# Reading a minibinder's interface with a lumazine-binding protein

The target is a lumazine-binding protein from Erysipelotrichaceae, or possibly one domain of it: MKQFDAKIITELVDTYMQAVYNGDIETLQTIFYGDAAMYGYLNGYGVMATPQVFYDDINSKPTMKENGDDCQYVITHLQVEGNIASVCMQVEGFYGEATVIDMFHLMKIEGVWKITCKTFSQR

The starting design is an 84-residue minibinder: MSNLTEEEREALERIQELILEEKDYFAAFELMDEFGFFDDFQSVFAALYSAESPLGKILSEEEIRELVERAVRRVEERFEEEER

The site spans a helical stretch of the target, from K2 to Y21, and neighboring strand residues, chiefly Q72 to V80. The binder covers it with helix 3 and the loop that follows.

Every structure here is computed, and every verdict on binding comes from a predicted score for the interface, not from a measurement. Each variant makes one edit to the template, the best design so far.

## 1. What does A46L do in helix 3?

A46L is far inferior by the score. The original alanine nestles against the target's I75 and L78, while the leucine variant cannot be placed on the target with confidence. A likely reason is that the helix lies too close here to admit a larger side chain.

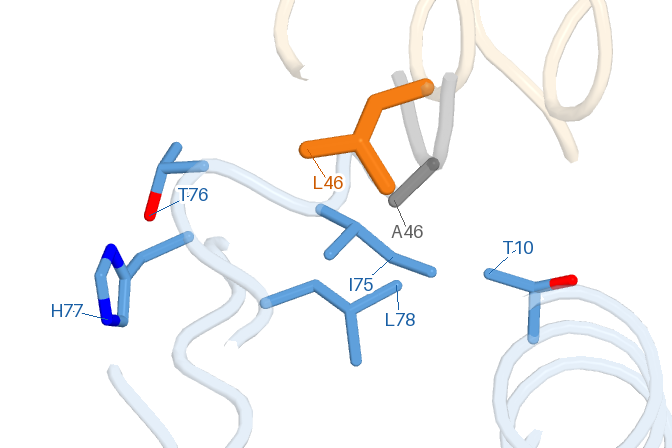
A46L near the target's I75 and L78, with the old side chain gray, the new one orange and target residues blue. Dashes in these pictures mark polar contacts in a single prediction; some don't hold up in repeat predictions, and the text doesn't count them.

## 2. Can the loop take L55R?

The score is about level with the template's, which stays in place. Leucine touches the target's M17, Q18, Y21 and Y73. Arginine gives up M17 and Q18, keeps the tyrosines and the backbone hydrogen bond with Y73, and adds a hydrogen bond to the target's C71 backbone. Its long stem and polar tip may offset what is lost.

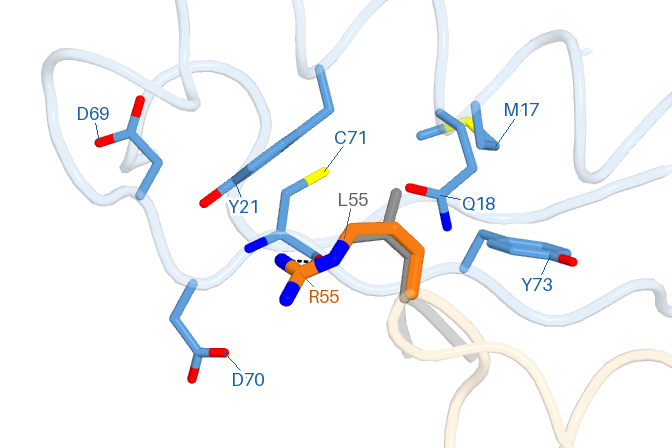
L55R with the target's M17, Q18, Y21, C71 and Y73.

## 3. How does F38W compare in helix 3?

The two are essentially tied, so phenylalanine stays. Either ring rests against the target's K2, Q3 and A6. There seems to be room for tryptophan, but it finds no new partner.

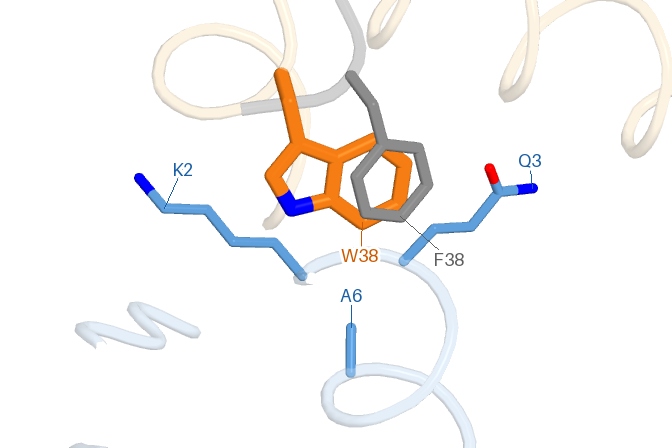
F38W beside the target's K2, Q3 and A6.

## 4. What comes of S50L in helix 3?

This variant is inferior by the score. Serine sits against the target's Y73 and I75, and leucine reaches T10 and D14 as well. The extra contact does not pay, perhaps because it crowds a tight spot and puts a greasy group beside a charged aspartate.

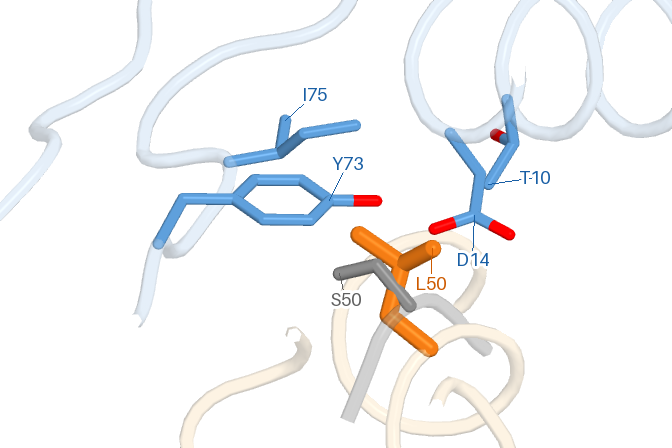
S50L among the target's T10, D14, Y73 and I75.

## 5. Does L55V change the picture?

By the score, L55V is far inferior. Leucine spans the target's M17, Q18, Y21 and Y73, but with valine no reliable binding arrangement emerges. Valine is also hydrophobic, so its shorter reach or its branching near the backbone is the likelier problem.

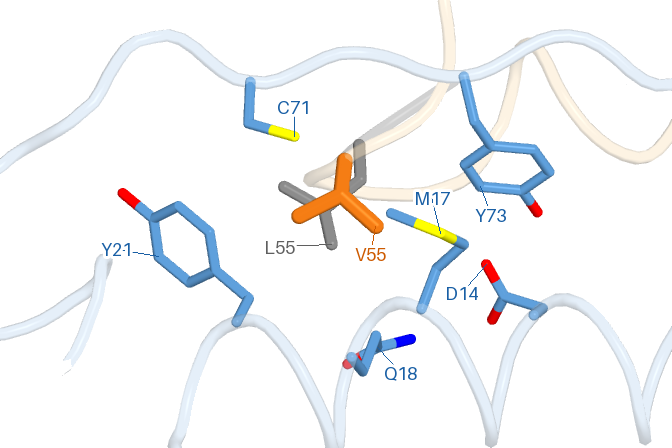
L55V with the target's M17, Q18, Y21 and Y73.

## 6. What happens with S43G in helix 3?

S43G comes out inferior to the template. Serine hydrogen-bonds to the backbone of the target's L78, whereas glycine only grazes that residue. Losing the hydroxyl probably matters, and glycine may also loosen the helix.

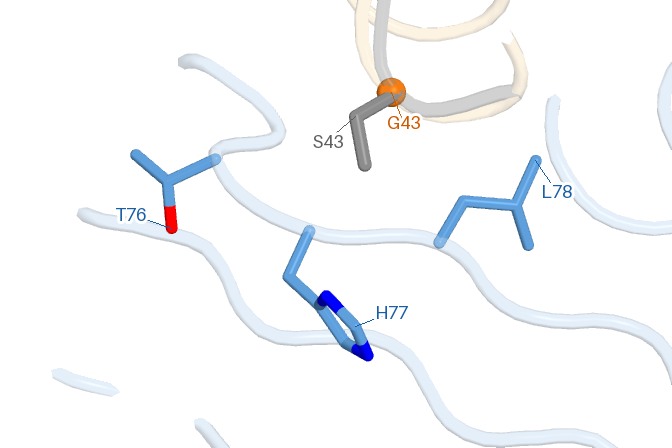
S43G next to the target's T76, H77 and L78.

## 7. What about F29M in helix 2?

The score rates it inferior. Phenylalanine only brushes the target's Q3, and methionine has no lasting contact with the target. So small a change at the interface does not explain the result; the ring may help support the binder's own fold.

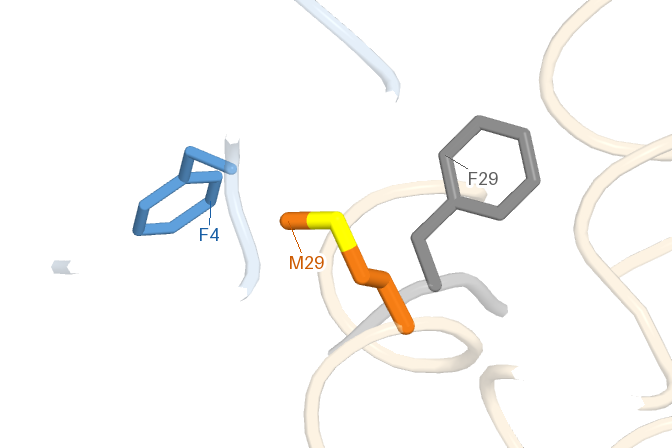
F29M with the target's F4.

## 8. How does F45L fare in helix 3?

F45L is inferior by the score. Phenylalanine lies against the target's A6 and K7, and leucine holds on to neither. A broad ring can cover an alanine and a lysine's hydrocarbon stem, which leucine seems too short to do.

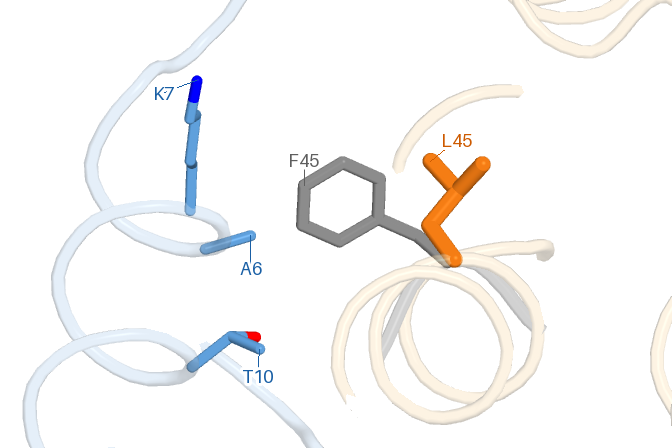
F45L opposite the target's A6, K7 and T10.

## 9. Where does S50N land?

It lands below the template, inferior by the score. Asparagine hydrogen-bonds to the target's Y73 backbone and trades contact with I75 for V74, while the binder's S53 loses its hydrogen bond to the target's Q18. With both leucine and asparagine falling short, this position appears to favor a small residue.

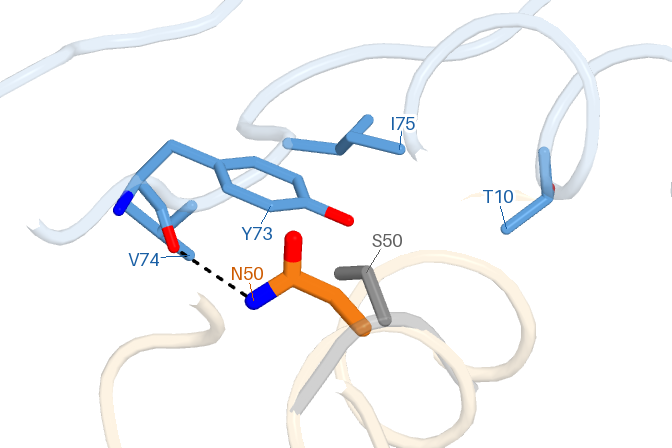
S50N near the target's Y73, V74 and I75.

## 10. What follows from Q42R in helix 3?

The result is an inferior score. Glutamine touches the target's L78 and Q79 and hydrogen-bonds to the V80 backbone, while arginine retains only L78. The binder's Y49 also loses touch with the target's K7. Glutamine's amide probably fits the strand backbone in a way the longer, charged group cannot.

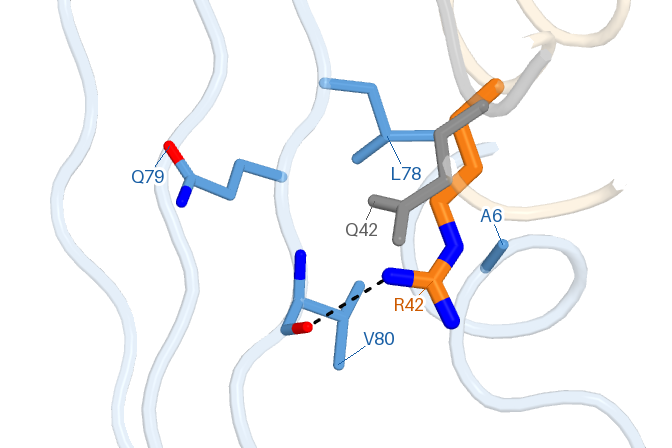
Q42R alongside the target's L78, Q79 and V80.

## 11. What is the effect of F45E?

F45E proves inferior by the score. The ring that covered the target's A6 and K7 is gone, and the model is unsure where the binder sits. Glutamate could in principle pair with K7, but this result and F45L suggest that broad nonpolar cover is what suits the patch.

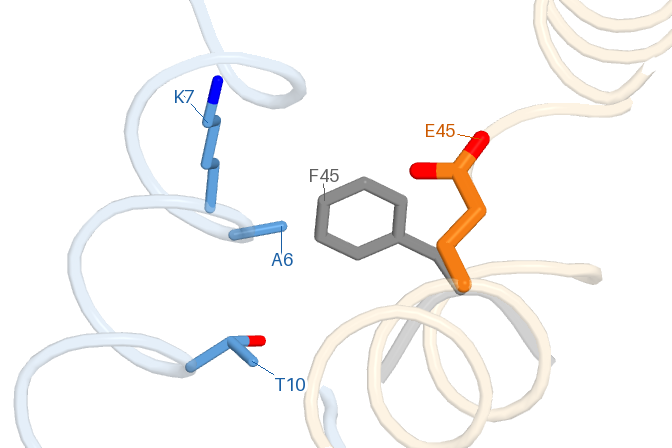
F45E facing the target's A6, K7 and T10.

## 12. How does the loop respond to K57R?

K57R is superior by the score and becomes the template. The backbone hydrogen bond with the target's Y73 persists, while contact shifts from V74 to Q72. The charge is unchanged, so arginine's longer reach and flat tip may simply suit this strand surface better.

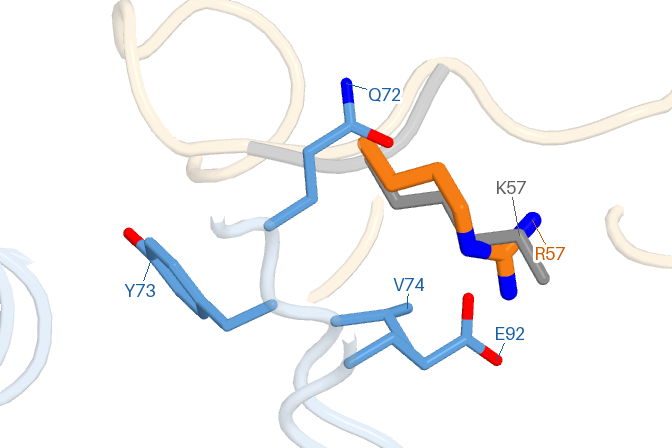
K57R with the target's Q72, Y73, V74 and E92.

## 13. What does L55A bring?

Against the new template, it is far inferior. Alanine keeps its contact and backbone hydrogen bond with the target's Y73 but lets go of M17, Q18 and Y21. The binder's Q42 also loses contact with V80, and its S53 no longer hydrogen-bonds to Q18. Reach seems to be the common thread: leucine and arginine both extend to Y21, and the shorter residues fare badly.

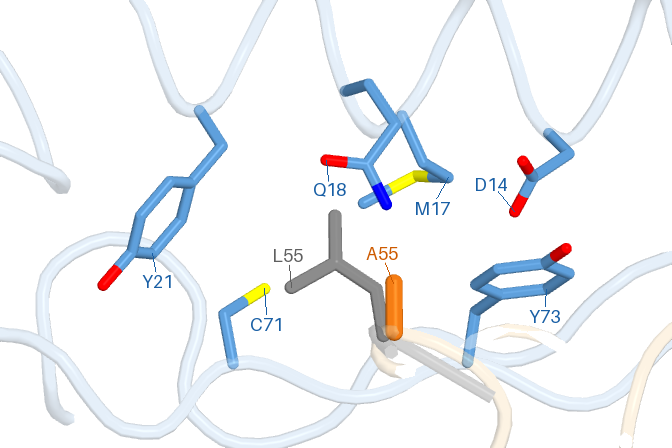
L55A with the target's M17, Q18, Y21 and Y73.

## 14. And L59P, further along the loop?

The score finds L59P superior, and it joins K57R in the template. Proline touches the target's V74 just as leucine does, and the gains appear elsewhere. The binder's R57 now meets V74 and forms a salt bridge with the target's E92, while the binder's R70, in helix 4, hydrogen-bonds to the target's T76 backbone. Proline restricts backbone motion, which may hold these groups in position.

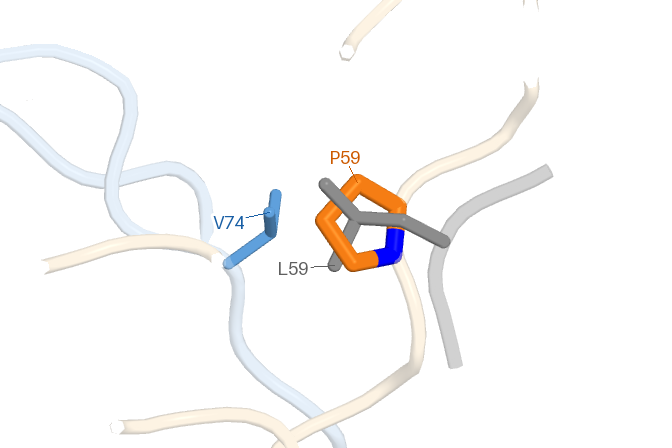
L59P beside the target's V74.

## 15. Does D33E register in helix 2?

The score is virtually unchanged, and the edit is not kept. Aspartate and glutamate both just skim the target's Q3. Lengthening an acid at the rim of the site seems to matter little.

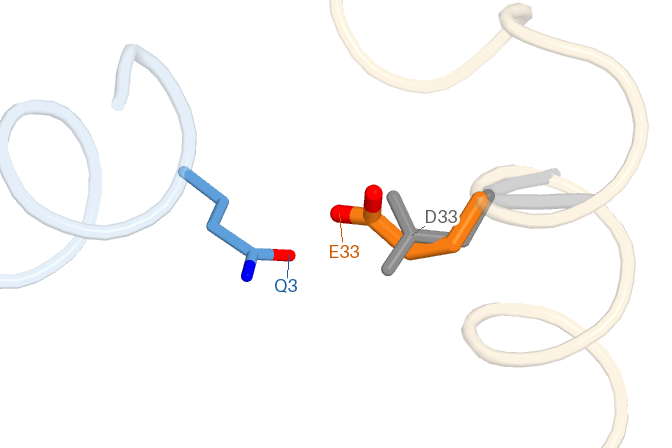
D33E near the target's Q3.

## 16. How does R57F turn out?

R57F is far inferior by the score. Phenylalanine preserves contact with the target's Q72 and V74 and the backbone bond with Y73, but it cannot form the salt bridge with E92. The binder's S43 also parts from the target's H77, and its R70 loses the bond to T76. A flat group is apparently not enough without the positive charge.

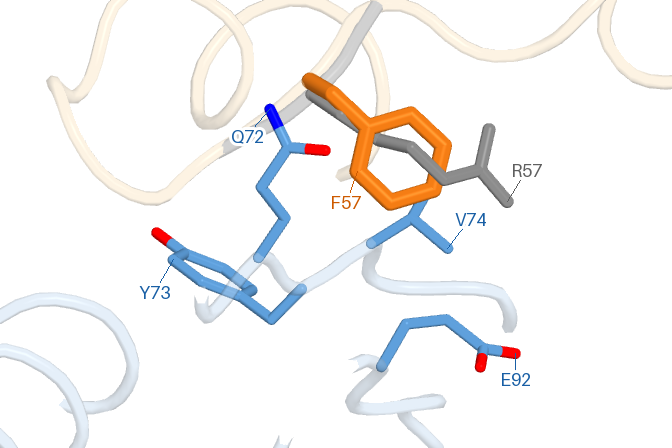
R57F with the target's Q72, Y73, V74 and E92.

## What does this target want?

The best design carries K57R and L59P. It is far superior to the start by the score, and its interface is predicted with confidence: MSNLTEEEREALERIQELILEEKDYFAAFELMDEFGFFDDFQSVFAALYSAESPLGRIPSEEEIRELVERAVRRVEERFEEEER

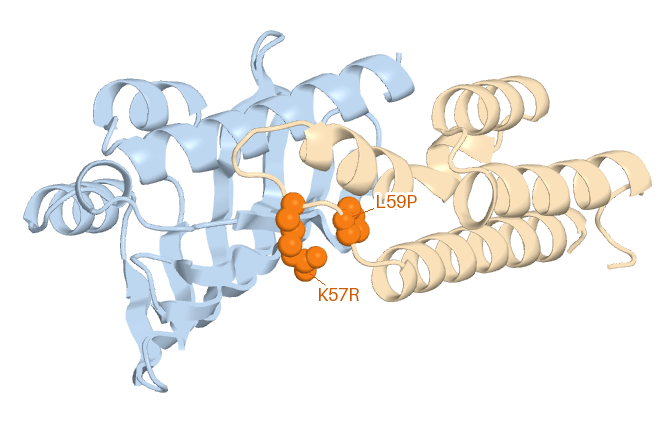
The final complex, with the target pale blue, the binder pale orange and the side chains changed from the start as orange spheres.

Along binder helix 3, the predictions favor aromatic rings at 38 and 45 over the target's helix, and small residues at 46 and 50 near its I75. Glutamine at 42 and serine at 43 supply hydrogen bonds to the target's strand backbone. The binder's D39 and Y49 pair with the target's K2 and E11, though neither is varied here.

In the binder's loop, they favor leucine or arginine at 55 to reach the target's Y21, arginine at 57 to meet its E92, and proline at 59. Positions 55 and 57 also hydrogen-bond to the target's Y73, backbone to backbone.

The predictions argue against added bulk at 46 or 50, short side chains at 55, arginine at 42, glycine at 43, losing the ring at 29 or 45, and an uncharged ring at 57.